Mutation trials on an antibody Fv against a streptococcal cyclophilin-like protein

Target, a cyclophilin-like domain-containing protein from Streptococcus: MFLISIHEERFELQLLDSPAAREFEALLPLTIEMKHVNSNEVYATLGTRFTSEDKKAGQIYAGDLKLWNGEGLVLFYHDFPSQYAYTDLGTVVNVKGLAQALSHSSRVTFMKV

Starting Fv, numbered sequentially along each chain: VH: EVQLQQSGAELARPGASVKLSCKASGYTFTDHSIQWVKQRPGQGLEWIGAIYPDDGETRYIQNFKGKATLTADKSSSTAYMQLSSLASEDSAVYYCARRGGLDTLGGLYYWGQGTSVTVSS VL: DIVMTQSPASLSMAIGEKVTIRCITSTDVKFGVNWYQQKPGEPPKLLISEFNRRAPGVPSRFSSSGYGTDFVFTIENMLSEDVADYYCLQSYSRVRTFGGGTKLEIK

Backbone model:
């Protein structure tokens, strides 16, 4: 099972069974300072390139975890339409409280439990 | 090495206030909450509340709202708990504690040595 | 606030026996229960963290199980050094709560 911890709140993460998601899993545990973008998401570069398969998102959902340009980690906390392409990594199972936790802290820990 | 060093024993009269301190070292103070726990003589543990030093957010169990006030000073890496309107039931040992790392998830792994508060006429 | 009902309040066991302590939570806390040991004059010591995970350095005779509202802490093969008070704590909620505790003694 995978978790995201933000401001000492926990969120269950479900990772895809894909090359990019497996490469991301290999970095865990990972604590990273992320930056809010557009009041919709937090973003950070991981300092390494991933095997990626970019697809146009069409619709973003809160809790989506995606890869931007093969190296940028993106965690979304609002629903919105998008014309940009991403590689999917996974999703947060229950997003209740996610946006609120990110409003207190953008220091995000990803872990396998 | 993570350490939580608590202030010394307090003796107070009913109706007074005391302010307890918990000085943290060995880690970045703003990265973790400091949580506070009460234990009366011969009694169990009671969780009081927590403070997150980064933004000053506090959380209290209902019974301690209005009794305890949690603050933190980033510059001295010190958390404080003020107990107001002291009564005999406030006589206890008070601990500060911090969560451990990834190995302990949400568990309180680091503990101060405790501060004894005695309220007597 | 989430109520934690811990039982029994006290327990006398012989060396080598199996110790069982229970916590029932008033609401679903998933895997969010922790277990502490406390000896006289000392602060509590974390034995089992969330997800029934043993804390670093804790012997394998200590374990826990449970999910949701019903949690069990176990000591296999009690030793004299296990004489202590034991507490459960739910850390699922932003406001945490302890169980009432269990005093464990040698029979």
């Amino acid at each position: 099972m995978f978790l995201i911890s933000i401001h000492e709140e926990r969120f269950e993460l479900q990772l895809l069974d894909s090359p990019a998601a497996r490469e991301f899993e290999a970095l865990l545990p990972l604590t990273i300072e992320m930056k809010h973008v557009n009041s919709n998401e937090v973003y950070a570069t991981l300092g390494t390139r991933f095997t990626s398969e970019d697809k146009k998102a069409g619709q973003i959902y809160a809790g989506d975890l995606k890869l931007w340009n093969g190296e940028g980690l993106v965690l979304f906390y609002h629903d919105f339409p998008s014309q940009y392409a991403y590689t999917d990594l996974g999703t947060v199972v229950n997003v209740k409280g996610l946006a609120q936790a990110l409003s207190h802290s953008s220091r995000v820990t990803f872990m396998k439990v | 090495e993570v350490q939580l060093q608590q202030s010394g024993a307090e003796l107070a009269r009913p109706g007074a206030s005391v302010k307890l301190s918990c000085k943290a070292s060995g880690y970045t103070f703003t990265d973790h909450s400091i949580q506070w726990v009460k234990q009366r003589p011969g009694q169990g543990l009671e969780w009081i509340g927590a403070i997150y030093p980064d933004d000053g957010e506090t959380r209290y169990i209902q019974n301690f709202k209005g009794k305890a006030t949690l603050t933190a000073d980033k510059s001295s890496s010190t958390a404080y708990m003020q107990l107001s309107s002291l009564a005999s039931e406030d006589s206890a040992v008070y601990y500060c504690a911090r969560r451990g790392g990834l190995d302990t998830l949400g568990g309180l792994y680091y503990w101060g040595q405790g501060t004894s508060v005695t309220v007597s006429s | 606030d989430i109520v934690m009902t811990q039982s029994p309040a006290s327990l006398s066991m012989a060396i080598g026996e199996k110790v069982t302590i229970r916590c029932i939570t008033s609401t679903d806390v998933k895997f969010g229960v922790n277990w502490y040991q406390q000896k006289p004059g000392e602060p509590p010591k974390l034995l089992i963290s969330e997800f029934n995970r043993r804390a670093p350095g804790v012997p394998s005779r200590f374990s826990s199980s449970g999910y949701g509202t019903d949690f069990v802490f176990t000591i296999e093969n009690m030793l004299s050094e296990d004489v202590a008070d034991y507490y459960c704590l739910q850390s699922y909620s932003r406001v945490r709560t302890f169980g009432g505790g269990t005093k464990l003694e040698i029979k």

All structures here are modeled, so every binding effect is a prediction rather than a measurement.

1. Predicted binding after VH E57L with VL R53G: reduced, tentatively. In the starting design, E57 in CDR-H2 hydrogen-bonds to target H7 and rests against H104, while R53 in CDR-L2 only grazes target K112 and V113. The variant cannot be placed reliably on the target. Leucine cannot make the side-chain hydrogen bond, a plausible cost, but either mutation could be responsible. Both are dropped.

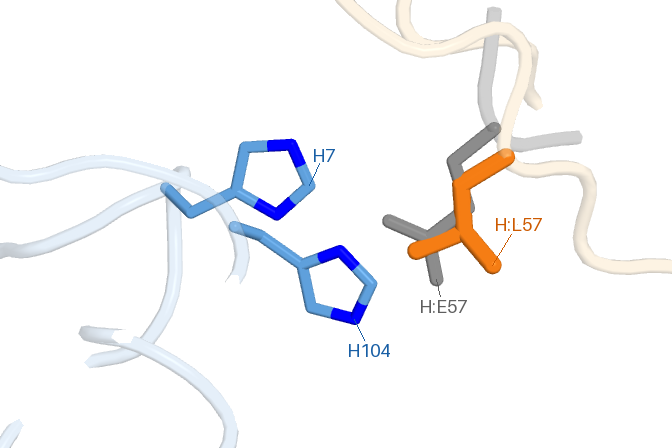
VH E57L beside target H7 and H104, with the old side chain gray, the new one orange and target residues blue. Each close-up shows one of several predicted models, with close polar atoms joined by dashes; the description keeps to bonds found in a majority of the models.

2. If VH R99S is introduced, binding is predicted to weaken sharply. R99 in CDR-H3 lies against target E8 and forms a salt bridge with it. Serine gives up both the charge and most of the contact surface, and the model finds no dependable binding mode. R99 stays.

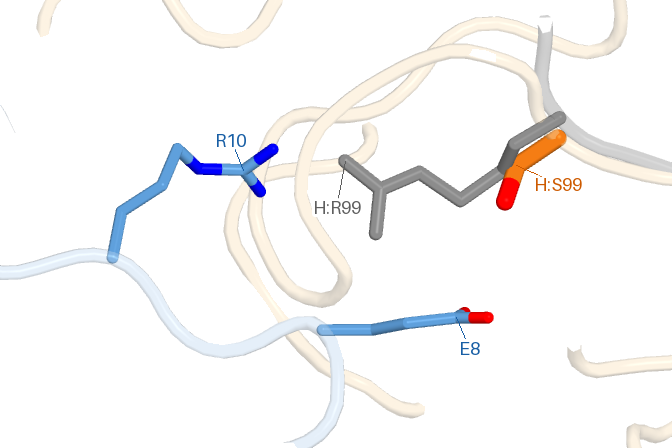
VH R99S, laid onto the earlier design's pose, with target E8 and R10.

3. According to the prediction, VH E57N makes the binder much worse at holding the target. Asparagine is shorter than glutamate and neutral, and the complex becomes uncertain. Since an amide can still hydrogen-bond, polarity alone seems insufficient beside target H7 and H104. The starting design remains the current lead.

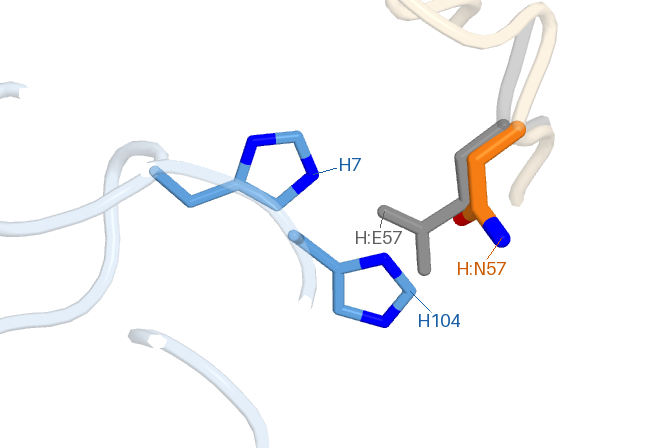
VH E57N with target H7 and H104.

4. The computed effect of VH S33V on binding is strongly detrimental. S33 in CDR-H1 hydrogen-bonds to target E8, with backbone bonding also involved. Valine removes the hydroxyl and adds a branch close to the main chain, either of which might disturb this contact. No convincing pose emerges, and the mutation is discarded.

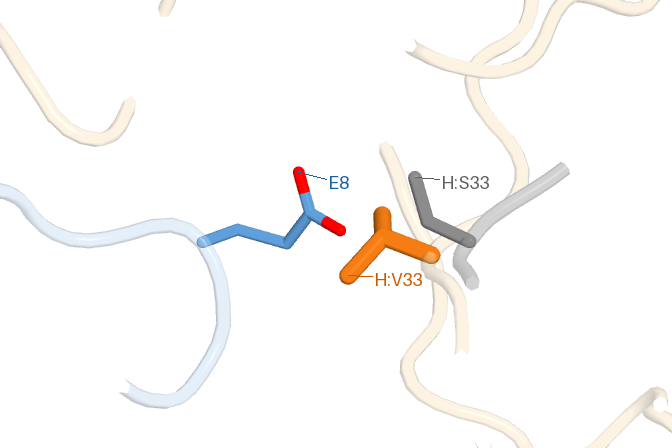
VH S33V with target E8.

5. VH E57D appears to improve predicted binding. Aspartate keeps the hydrogen bond to target H7 and the contact with H104, and nearby VH D55 now also packs against H104. Given the asparagine result, the likely advantage is a carboxylate on a shorter, less flexible side chain, well placed between the histidines. This variant becomes the current lead.

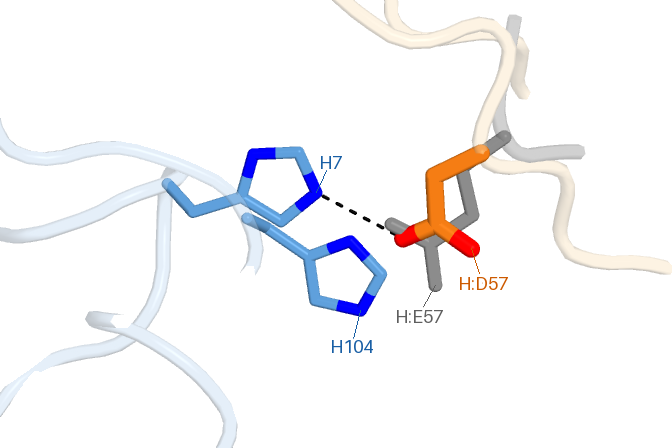
VH E57D with target H7 and H104.

6. Predicted binding after VH Y52P: greatly reduced, tentatively. The ring of Y52 in CDR-H2 covers target H7 and E8, which sit in a loop. Proline removes that surface and constrains the backbone, possibly reshaping CDR-H2. The model no longer settles on a pose, so Y52 is retained.

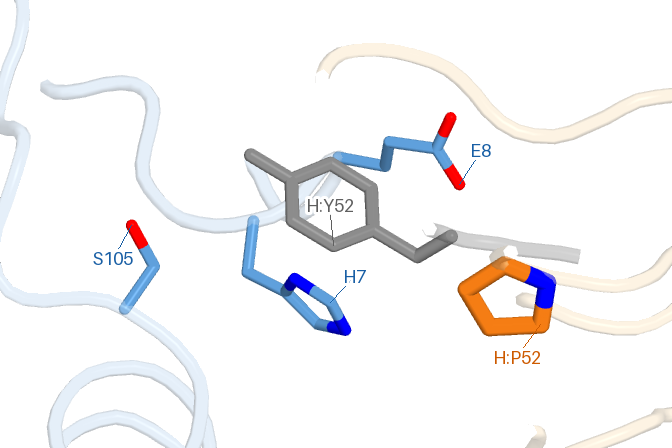
VH Y52P with target H7, E8 and S105.

7. If VH D103Y is introduced, binding is expected to weaken. Neither aspartate nor tyrosine at this CDR-H3 position touches the target consistently, so the contacts do not explain the loss. The current lead is unchanged.

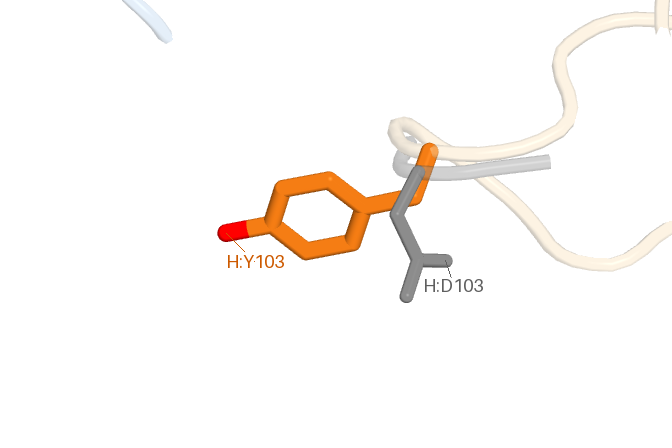
VH D103Y, with no target residue close enough to be drawn.

8. According to the prediction, VL F51W with VL R53H leaves the binder far worse at holding the target. F51 in CDR-L2 sits on a hydrophobic patch formed by target strand residues M1, L3 and V113, while R53 just brushes V113. The variant has no reliable pose. Tryptophan may be too bulky here, though its effect cannot be separated from that of the histidine. Neither is kept.

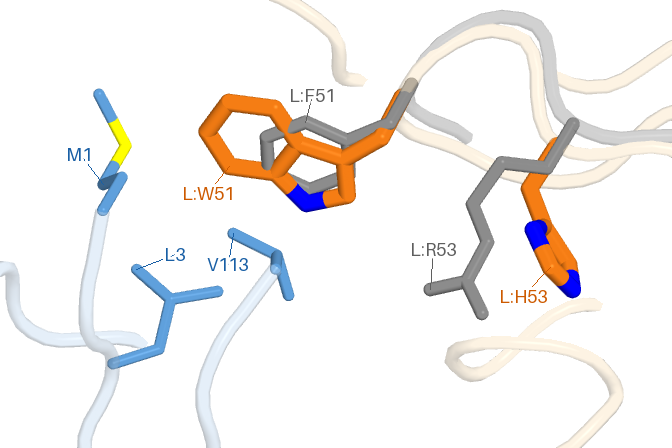
VL F51W and VL R53H with target M1, L3 and V113.

9. The computed effect of VL F51Y on binding is about neutral. Tyrosine covers target M1, L3 and V113 as phenylalanine does, suggesting that the shared ring does the work. Elsewhere, packing is lost between VH D55 and target H104 and between VL R94 and target E9. The current lead keeps F51.

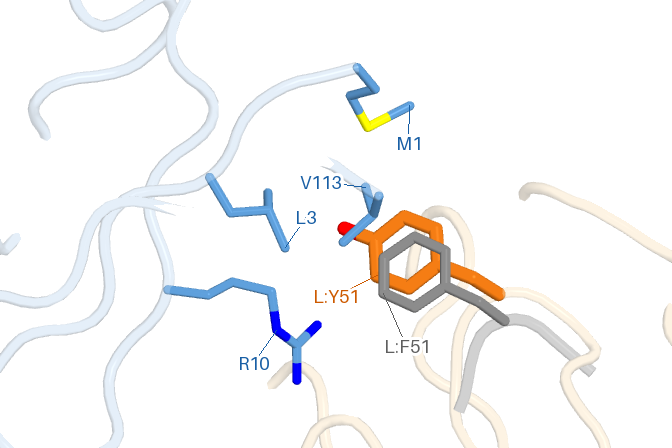
VL F51Y with target M1, L3, R10 and V113.

10. VH S33F with VH R99V appears to improve predicted binding. F33 gives up serine's side-chain hydrogen bond but preserves the backbone bond to target E8, and now packs against both H7 and E8. V99 still touches E8 without the salt bridge. Added packing may outweigh the lost polar contacts, and the smaller valine may make room for the ring. Neither mutation is tested alone, so the credit belongs to the pair, and both enter the current lead.

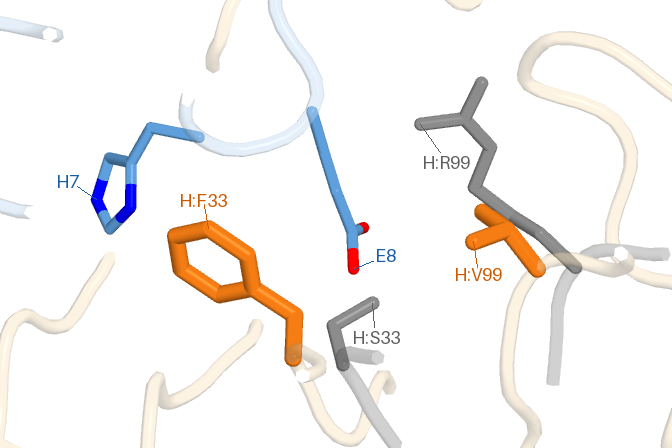
VH S33F and VH R99V with target H7 and E8.

11. Predicted binding after VL R94H: reduced, tentatively. R94 in CDR-L3 packs against target E9 and forms a salt bridge with it. Histidine maintains the packing but offers a hydrogen bond in place of the ion pair. A mostly neutral imidazole is probably a poorer partner for this carboxylate. R94 stays.

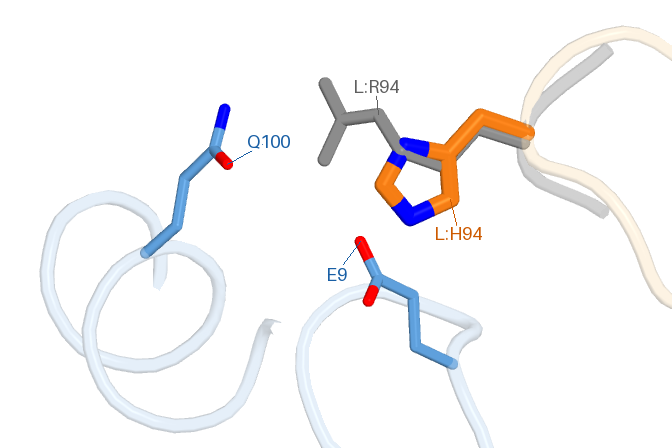
VL R94H with target E9 and Q100.

12. If VH D57H is introduced, the model expects binding to weaken. Histidine lies against target H7 and H104 but loses the hydrogen bond to H7. VH Q35 gains a hydrogen bond to target E8, and VL R94 bonds to and packs against target Q100, yet these apparently do not compensate. The result again points to a carboxylate at this position, and D57 is retained.

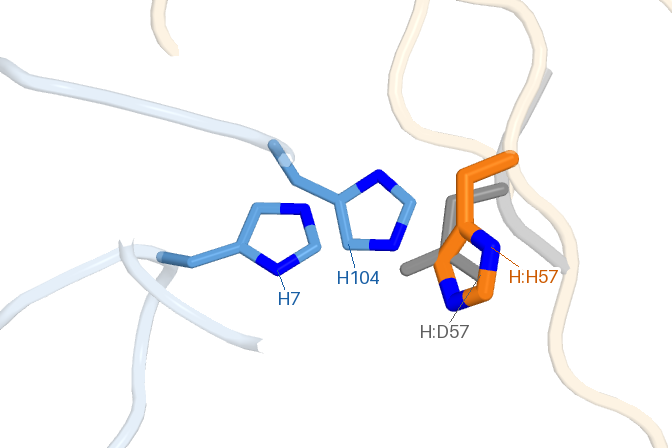
VH D57H with target H7 and H104.

13. According to the prediction, VL K30T makes the binder better at holding the target. Neither residue at this CDR-L1 position makes a lasting target contact. However, neighboring VL F31 gains packing against target L3 and R10, and VH R59 gains a hydrogen bond to the backbone of target H7. The benefit is probably indirect, perhaps through a shift in the loop or the removal of positive charge. T30 joins the current lead.

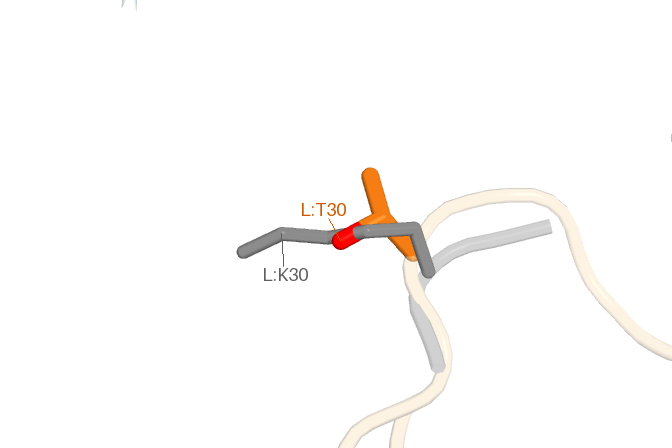
VL K30T, with no target residue near enough to be drawn.

14. The computed effect of VL F51P with VL R96L on binding is severely detrimental. Proline takes the aromatic ring away from target M1, L3 and V113, while leucine replaces a CDR-L3 arginine that hardly reaches target E8. The binding mode becomes uncertain. Loss of the ring is the likelier cause, though the trial does not isolate it. Both mutations are dropped.

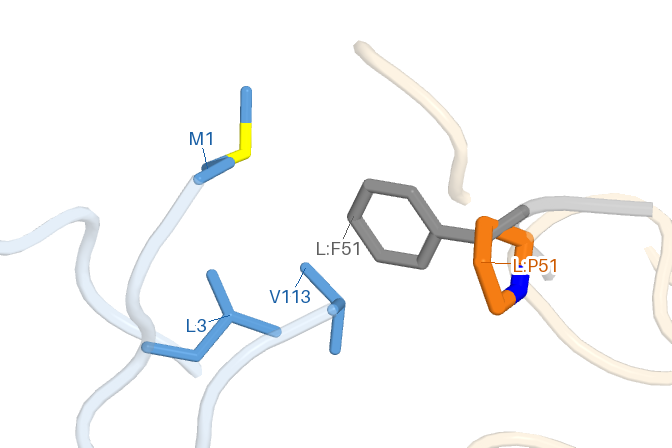
VL F51P, laid onto the earlier design's pose, with target M1, L3 and V113.

15. VH D31I appears to impair predicted binding substantially. In the current lead, D31 in CDR-H1 packs against target R107 and shares a backbone hydrogen bond with it; in the starting design they form a salt bridge. Isoleucine puts a branched, nonpolar group beside this arginine, presumably a poorer match than an acid, and no trustworthy pose results. D31 stays.

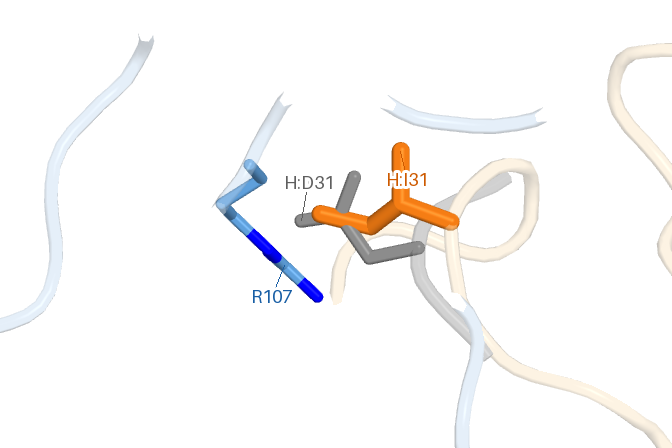
VH D31I, laid onto the earlier design's pose, with target R107.

16. Predicted binding after VH F33Y: markedly reduced, tentatively. Tyrosine keeps the packing against target H7 and E8 and the backbone bond to E8, and adds a hydrogen bond to H7. However, VH D57 and R59 both lose their bonds to H7. In CDR-H3, L102 leaves target P29 and gains T109, and L105 gains target L3; VH H32 also bonds to target E8. The hydroxyl may displace better partners of H7, making the new contacts a poor exchange. F33 is retained.

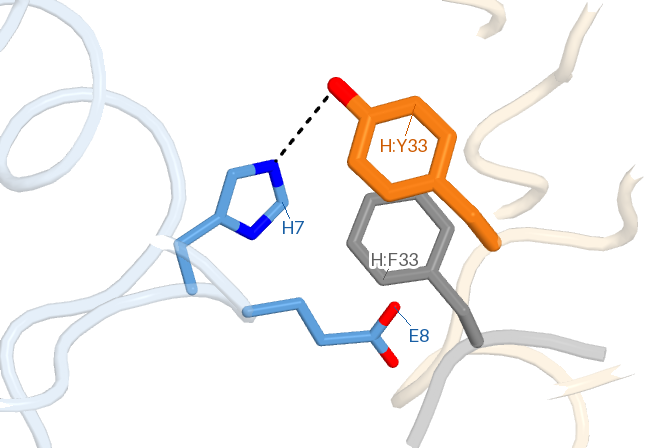
VH F33Y with target H7 and E8.

The best design overall is the lead from trial 13, carrying VH S33F, E57D and R99V and VL K30T. Its predicted binding is far better than that of the starting design, and its interface is modeled with confidence.

Final sequences: VH: EVQLQQSGAELARPGASVKLSCKASGYTFTDHFIQWVKQRPGQGLEWIGAIYPDDGDTRYIQNFKGKATLTADKSSSTAYMQLSSLASEDSAVYYCARVGGLDTLGGLYYWGQGTSVTVSS VL: DIVMTQSPASLSMAIGEKVTIRCITSTDVTFGVNWYQQKPGEPPKLLISEFNRRAPGVPSRFSSSGYGTDFVFTIENMLSEDVADYYCLQSYSRVRTFGGGTKLEIK

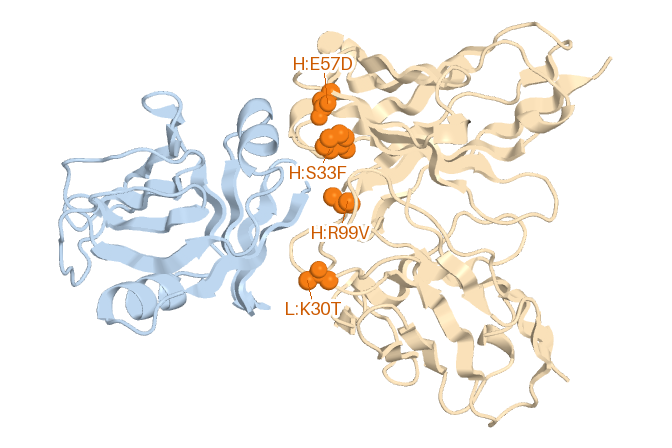
The final complex, with the target pale blue, the binder pale orange and side chains that differ from the start as orange spheres.

The predictions favor a binder built around target H7 through R10. H7 and E8 take aromatic packing from VH F33 and Y52, with F33 favored in combination with V99. A short carboxylate at VH 57 bonds to H7 and, along with VH D55, meets H104. Opposite charges suit the surrounding residues: VL R94 and VH R59 at target E9, VL E50 at R10, and VH D31 at R107. The target's M1, L3 and V113 patch accepts phenylalanine or tyrosine at VL 51, while VL F31 covers L3 and R10 and VH L102 and L105 cover M111. Away from direct contact, the predictions prefer threonine to lysine at VL 30 and aspartate to tyrosine at VH 103.

The models argue against asparagine or histidine at VH 57, valine or tyrosine at VH 33, proline at VH 52, serine at VH 99, isoleucine at VH 31 and histidine at VL 94. Leucine at VH 57 and tryptophan or proline at VL 51 also fare poorly, though each is tested only alongside another mutation. Around target H7 in particular, the predictions favor preserving the existing hydrogen bonds over adding contacts at their expense.